The target is the immunity protein Imm1 from Saccharothrix ecbatanensis.

Target sequence: MDHTEWETMMYVGDSEFRVTQEGPHPNHQLRVSVRPAYGFAALNYMDQEDPHLTIANSYNPIRPVPDVDLIFSGSTGTVFPRTAAISIVDARSALVEWLMTRKRPSCIQWRPYDAY

Starting minibinder: LPPDVEMIPLGPPLPKEPEFQEMLEINRALARVIRKLSPTTRLGVIIRDDKTGELHEYLIRKKPKQ

Predicted structure:
């Protein structure tokens, strides 16, 4: 099985969904990509209620950027920018904060989502 | 998992691949947080196999008292 083709999305479910013809979609969700062999992860956070930063990627300020590609969407073959790759420890801390606060985690840096 | 937290599969069981172990560790950490939250809080996780399109969905939540 090719494990690098897995996408993980997380949401806190309590009826915060946007309804479309294809069905309900979360208003708040967090996409997680993890490469355990390299020790890196990347996060994408969507919050339809945050007009300042509706969609954001995690950001690693350390240079040189990690030499790792993290899958954003395997069906389209897109990857996170390498500047989004943060340590798994920091990603875990961010996910814990997100679950506790229901808000974009402040313990890591973020940059606006740029689809390209 | 904590004894008062459950993981409810909503589809096929997760594969037992070694690369999944770090995501499972993250889920265990999040389960410990869920113990401290409202009993209505549900953490949903969707893992998509991009080669087959198969979805592995599950919820992590506090066990209901009823």
């Amino acid at each position: 099985m090719d494990h690098t083709e897995w996408e993980t999305m997380m949401y806190v479910g309590d009826s915060e969904f946007r309804v479309t013809q294809e069905g309900p979609h979360p208003n708040h969700q967090l996409r997680v990509s993890v490469r355990p062999a390299y020790g890196f992860a990347a996060l994408n956070y969507m919050d339809q209620e945050d007009p300042h930063l509706t969609i954001a990627n995690s950001y690693n300020p350390i240079r040189p950027v990690p030499d790792v590609d993290l899958i954003f969407s395997g069906s389209t073959g897109t990857v996170f920018p390498r500047t989004a790759a943060i340590s798994i420890v920091d990603a875990r801390s961010a996910l814990v904060e997100w679950l506790m606060t229901r808000k974009r985690p402040s313990c890591i840096q973020w940059r606006p989502y740029d689809a390209y | 998992l904590p004894p008062d937290v459950e993981m409810i599969p909503l589809g096929p069981p997760l594969p037992k691949e070694p690369e999944f172990q770090e995501m499972l560790e993250i889920n265990r950490a999040l389960a410990r947080v869920i113990r401290k939250l409202s009993p209505t809080t549900r953490l949903g996780v969707i893992i998509r196999d991009d080669k087959t399109g198969e979805l592995h969905e599950y919820l992590i939540r506090k066990k209901p008292k009823q």

All structures here are computed, so every effect on binding is a prediction rather than a measurement.

Step 1. Here's what L30F/T41Q/D50Y/E57R does to the starting binder, our first reference: it sharply lowers predicted affinity. The variant cannot be placed reliably on the target, so only the old contacts are known. Binder Leu30 sits among target Met10, Leu95, Val96 and Leu99, while binder Thr41, Asp50 and Glu57 hydrogen-bond to target Arg102, the Gly74 backbone and Tyr11, respectively. Any of these could be disturbed, and the starting design stays the reference.

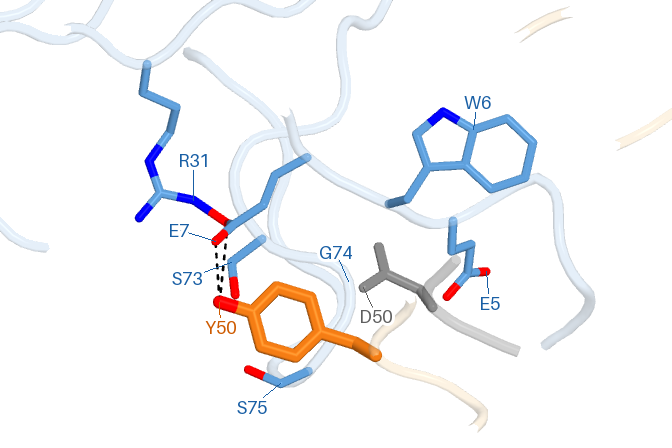
D50Y near target Glu5, Glu7 and Gly74, with the old side chain gray, the new one orange and target residues blue. Only one of the repeated predictions is pictured each time, with dashes for its possible hydrogen bonds; a bond that most other predictions lack is treated as absent in the text.

Step 2. Computed against the reference, G44Y is positive for binding. Binder position 44 lies on the second strand, which pairs with a target strand through backbone hydrogen bonds. Tyrosine keeps the backbone bond to target Tyr11, adds packing against Tyr11 and Phe17, and hydrogen-bonds to the Phe17 backbone. It probably covers aromatic surface that glycine leaves bare, and it also favors strand geometry more than glycine does. This becomes the reference.

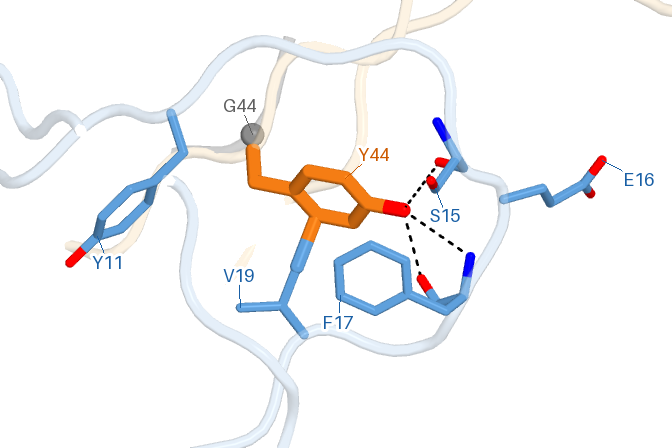
G44Y beside target Tyr11 and Phe17.

Step 3. For the A29W/T41D/R42T/K51Y variant, predicted affinity declines steeply, and no trustworthy complex emerges. In the reference, binder Ala29 touches target Arg92, Thr41 bonds to target Arg102, Arg42 forms a salt bridge with target Glu16, and Lys51 rests on target His3. Tryptophan may crowd the helix face, or the lost bridge may matter, but the four mutations cannot be separated. None is kept.

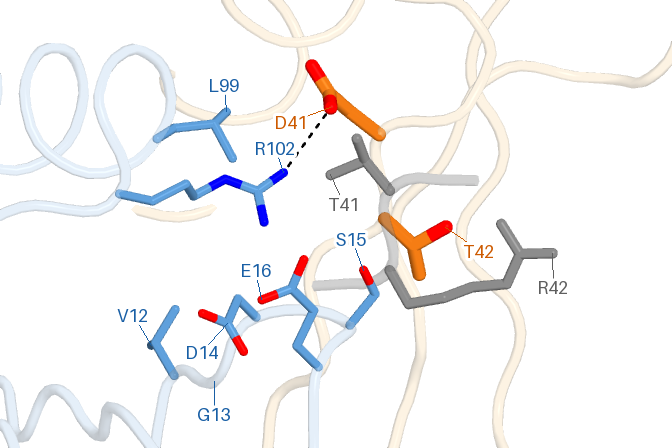
R42T and T41D near target Gly13, Glu16 and Arg102.

Step 4. E22S sends predicted affinity far down. Glu22, on the binder's first helix, packs against target Val34, Pro36 and Ile88 and forms a salt bridge with Arg92. Serine retains only the Pro36 contact. Glutamate seems to do two jobs here, with its carbon stem covering nonpolar surface and its carboxylate meeting the arginine. Serine is too short for one and lacks the charge for the other, so Glu22 stays.

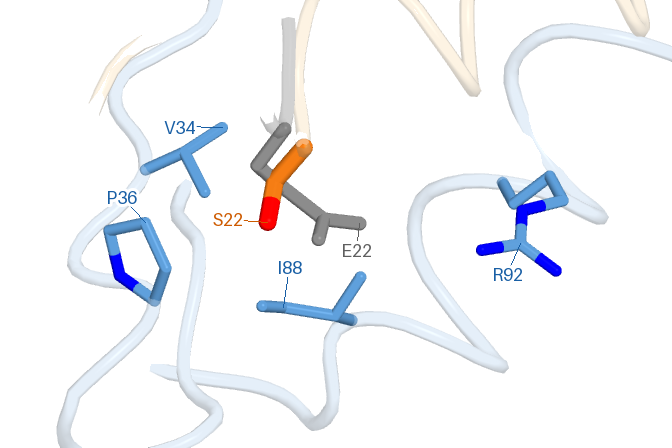
E22S among target Val34, Pro36, Ile88 and Arg92.

Step 5. After E17D/A29V/R42E/E57L, the binder is expected to bind much more loosely. Binder Glu42 keeps the backbone bond to target Gly13, but replaces the salt bridge to Glu16 with a potentially repulsive charge near target Asp14 and Glu16. Neighboring binder Thr40 also lets go of Asp14. Binder Asp17 gains a hydrogen bond to target Trp6, Val29 only grazes target Val96, and Leu57 makes no lasting contact. The charge reversal is a plausible but unproven cause, and the reference stands.

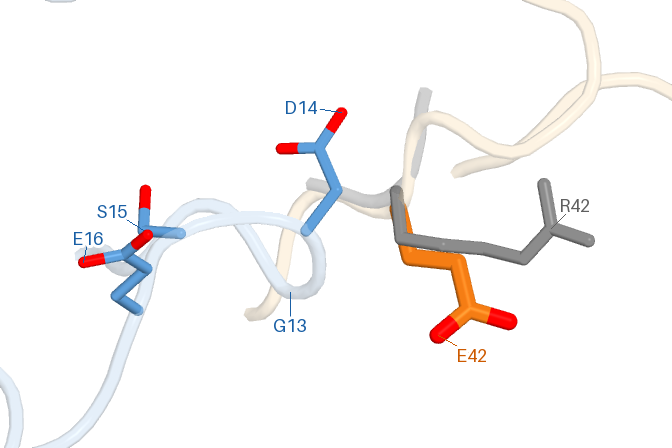
R42E beside target Gly13, Asp14 and Glu16.

Step 6. With M23R/Y44M, the binder's predicted binding is about level with the reference. Binder Met44 still packs on target Tyr11 but loses Phe17. On the helix, Arg23 trades methionine's contacts with target Thr8 and Val32 for Trp6 and Val34, including a bond to the Val34 backbone, while binder Glu22 loses its salt bridge. Either both mutations are tolerated or their effects cancel. Neither is carried forward.

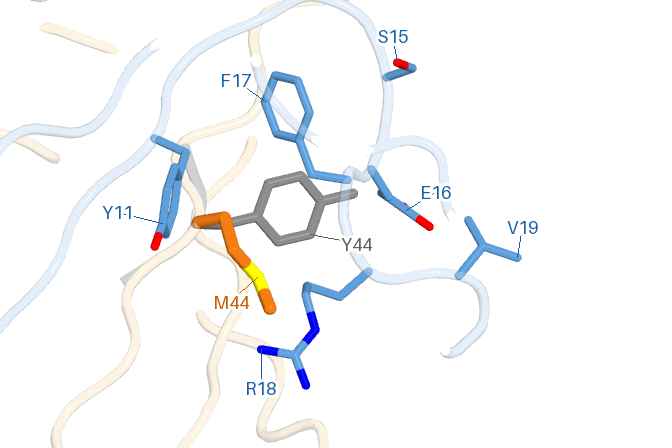
Y44M next to target Tyr11 and Phe17.

Step 7. Here's what R42K/K51R does: it leaves predicted affinity about unchanged. Binder Lys42 keeps the backbone pairing with target Gly13, and in place of the salt bridge it packs on Glu16 and bonds to the Asp14 backbone. Binder Arg51 touches target His3 just as lysine does. Both swaps preserve a long, positive side chain, which may be why so little changes. The reference is retained.

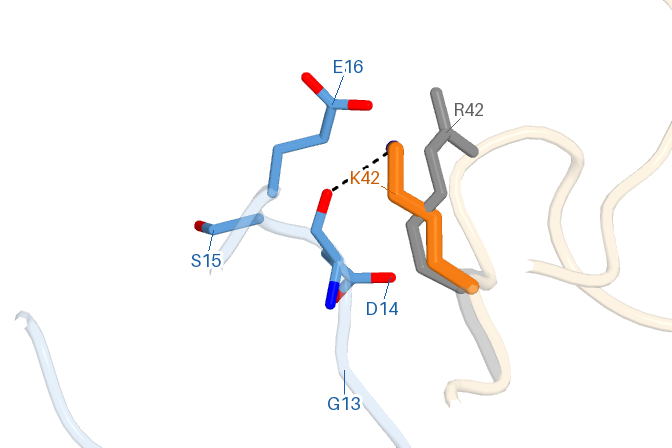
R42K near target Gly13, Asp14 and Glu16.

Step 8. Computed against the reference, L30F/R42Q is strongly negative for binding, with no dependable binding arrangement. Binder Leu30 normally fits against target Met10, Leu95, Val96 and Leu99, and Arg42 pairs with target Glu16. Both variants containing Phe30 have now fared this way, suggesting that a rigid ring is too bulky for that pocket. However, L30F is never tested alone, and Gln42 also removes a positive charge. Both mutations are dropped.

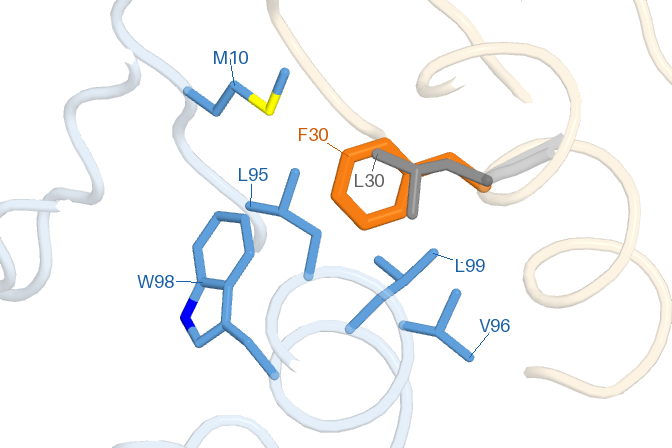
L30F among target Met10, Leu95, Val96 and Leu99.

Step 9. For the E19I/A29E/D49N/D50R variant, predicted affinity improves. Binder Ile19 removes a negative charge near target Asp2, packs on His3 and makes a backbone hydrogen bond to it. Glu29 adds a salt bridge to target Arg92 and packing on Val96, while Asn49 settles against target Trp6. Arg50 removes another like-charge pairing, with target Glu7, and extends its packing to Ile71 and Gly77. Better charge matching is a reasonable reading of the combined gain, and all four enter the reference.

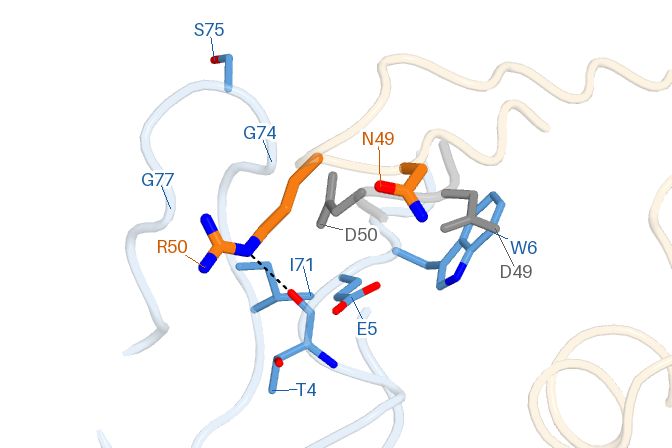
D50R and D49N near target Glu5, Trp6, Ile71 and Gly74.

Step 10. E29T/N49D brings predicted affinity down. Binder Thr29 loses the salt bridge and only brushes target Arg92 and Val96, while Asp49 has just a faint contact with target Glu5 and Trp6. This suggests that at least one of Glu29 and Asn49 contributes to the previous gain, without telling us which. Both stay in the reference.

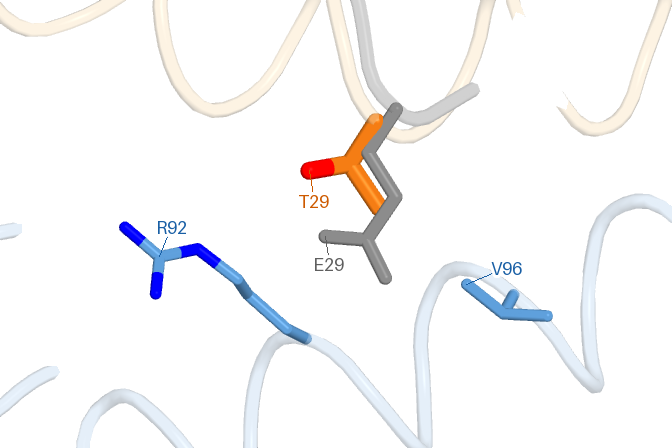
E29T facing target Arg92 and Val96.

Step 11. After E22V, the binder is predicted to bind more loosely. Like serine, binder Val22 touches only target Pro36, giving up Val34, Ile88 and the Arg92 salt bridge. A nonpolar side chain is apparently not enough, even beside nonpolar target residues. Both substitutions point to a need for glutamate's reach, its charge or both, so Glu22 remains.

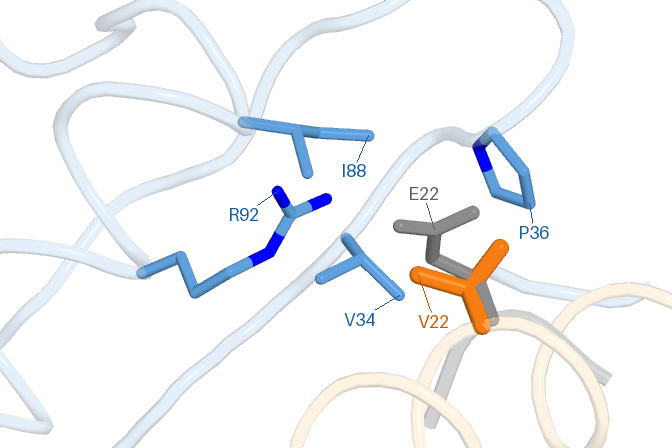
E22V near target Val34, Pro36, Ile88 and Arg92.

Step 12. With I46R, the binder ranks below the reference in predicted binding. Ile46, on the binder's pairing strand, packs against target Met9, Tyr11 and Val19. Arginine preserves the backbone bond to Met9 and adds a hydrogen bond to Tyr11, but loses the packing on Met9 and Val19. The polar contact seems a poor trade for a branched hydrophobe covering this patch, and Ile46 is kept.

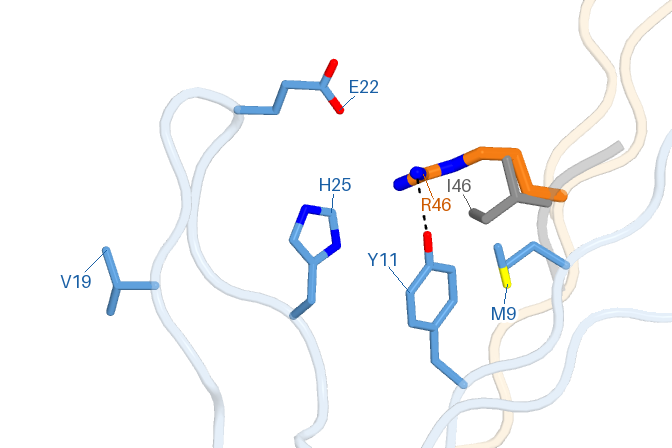
I46R over target Met9, Tyr11 and Val19.

Step 13. Here's what I19E does: it lowers predicted affinity. Binder Ile19 packs on target His3 and makes a backbone hydrogen bond to it, whereas glutamate hardly reaches target Met1 and His3. Because this reverses just one mutation from step 9, it shows that isoleucine is favored over glutamate in this background. Better packing and the absence of an acid near target Asp2 could both contribute. Ile19 stays.

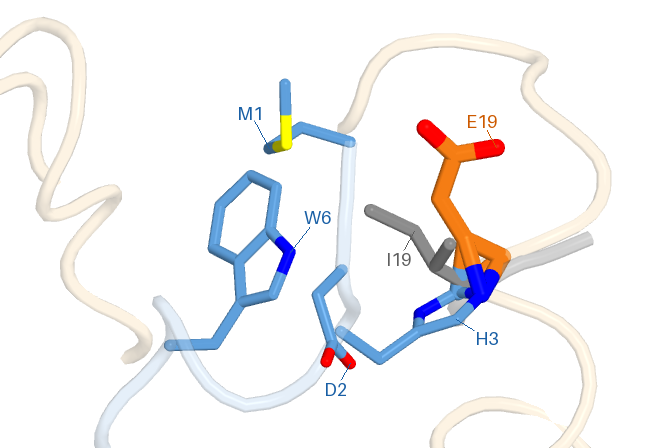
I19E beside target Met1, Asp2 and His3.

Step 14. Computed against the reference, I19Y/L30M/R42K/R48A is negative for binding. Binder Tyr19 leaves target His3 to pack on Trp6 and Val34 and bond to Thr8 and the Val32 backbone. Met30 exchanges target Val96 for Trp98, and Lys42 keeps the backbone bond to target Gly13. Ala48 preserves strand pairing but loses arginine's packing and salt bridge with target Glu7. That loss may outweigh tyrosine's new contacts, though nothing isolates it. The set is discarded.

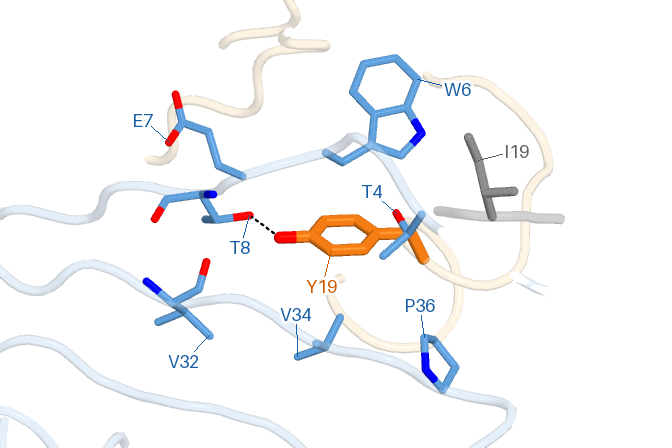
I19Y among target Trp6, Thr8, Val32 and Val34.

Step 15. For the M23W/E29D variant, predicted affinity declines. Binder Trp23 still touches target Thr8 and Val34 but loses Val32. The shorter Asp29 keeps the bridge to target Arg92 without packing on Arg92 or Val96. Nearby, binder Glu22 loses target Ile88 and binder Ile26 loses Arg92, so the helix may sit less snugly. Either mutation could be responsible, and neither is kept.

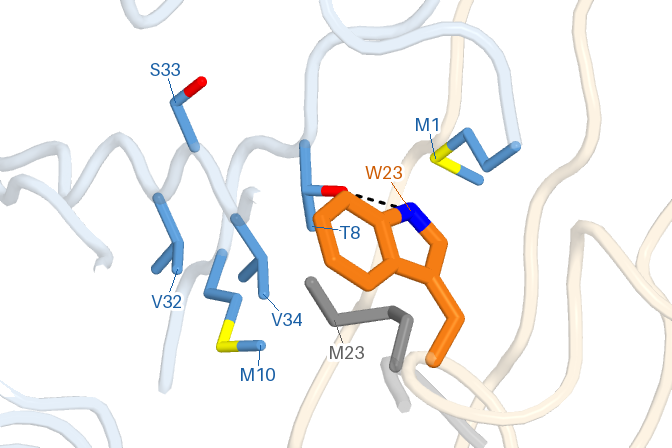
M23W near target Thr8, Val32 and Val34.

Step 16. L1N/M23I moves predicted affinity up. Binder residue 1 has no persistent target contact before or after, and Ile23 keeps only target Thr8, losing Val32 and Val34. Elsewhere, binder Leu10 gains a backbone hydrogen bond to target Arg18, while binder Tyr44 stops packing on target Tyr11. The contacts don't really explain the gain, and neither mutation can be credited alone. Both join the reference.

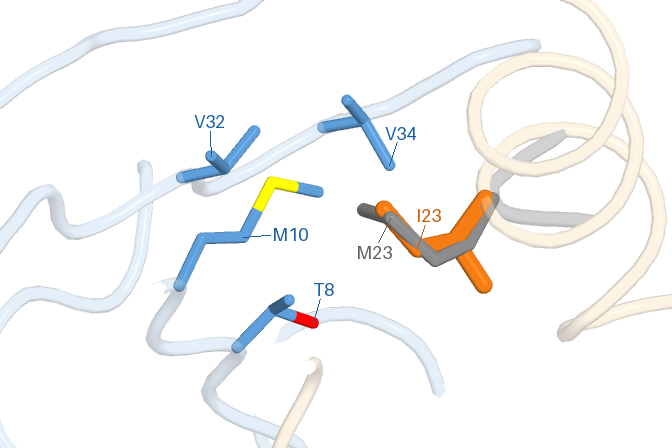
M23I near target Thr8, Val32 and Val34.

Step 17. After L10K/F20Y, the binder is expected to bind more weakly. Leu10, in a binder loop, packs on target Arg18 and makes a backbone hydrogen bond to it. Lysine loses both, perhaps because the two positive charges repel. Binder Tyr20 packs on target Trp6 as phenylalanine does, but binder Asn49 and Glu54 lose that tryptophan, so F20Y may also play a part. The reference is unchanged.

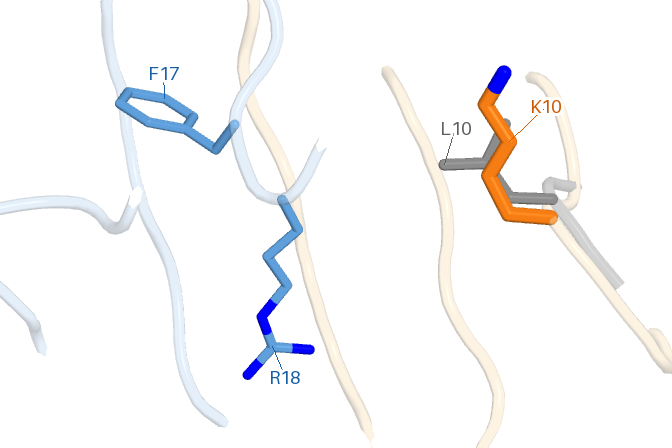
L10K near target Phe17 and Arg18.

Step 18. With E29D/H56R, the binder ranks far below the reference in predicted binding. Binder Asp29 again keeps the salt bridge to target Arg92 while losing the packing on Arg92 and Val96. Arg56, on the binder's third strand, still touches target Trp6 as histidine does, but binder Leu10 and Glu57 lose their bonds to target Arg18. Two setbacks involving Asp29 hint that glutamate's extra length matters, although both include another mutation. Neither change is kept.

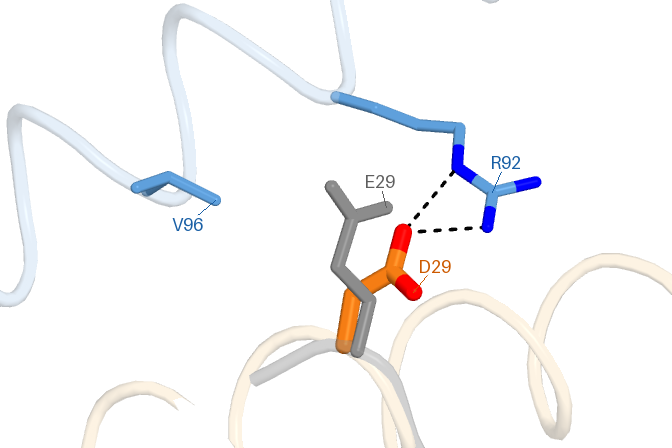
E29D facing target Arg92 and Val96.

The best design overall is the one from step 16, carrying L1N/E19I/M23I/A29E/G44Y/D49N/D50R. It is predicted to bind far better than the start, with a confidently modeled interface.

Final sequence: NPPDVEMIPLGPPLPKEPIFQEILEINRELARVIRKLSPTTRLYVIIRNRKTGELHEYLIRKKPKQ

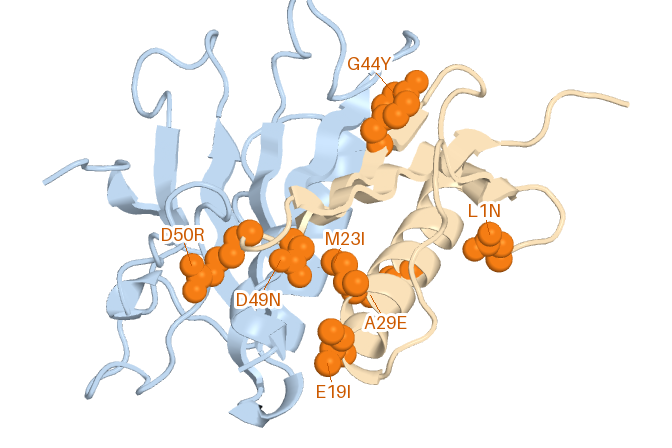
The whole final complex, with the target pale blue, the binder pale orange and side chains that differ from the start as orange spheres.

For this target, the predictions favor a binder that pairs a strand with the target's Glu5 to Gly13 stretch and lays a helix against Arg92 to Met100. On the strand, they favor a sizable side chain at binder position 44, with tyrosine beating glycine, and hydrophobic Ile46 over target Met9, Tyr11 and Val19. With less certainty, they favor positive residues at binder positions 42, 48 and 50, near target Glu16, Glu7 and Glu5.

On the helix, the predictions favor Glu22, and more tentatively Glu29, both long enough to pack while bridging to target Arg92. Binder Leu30, Val33 and Ile34, with Leu37 just beyond, supply aliphatic cover around target Leu99. Binder Ile19 suits target His3, while Phe20 and His56 rest on target Trp6.

The clearest things to avoid in the binder are short side chains at 22, glutamate at 19 and arginine at 46. Phenylalanine at 30, aspartate at 29, lysine at 10 and loss of the positive charge at 42 also look unfavorable, though each is seen only alongside other mutations.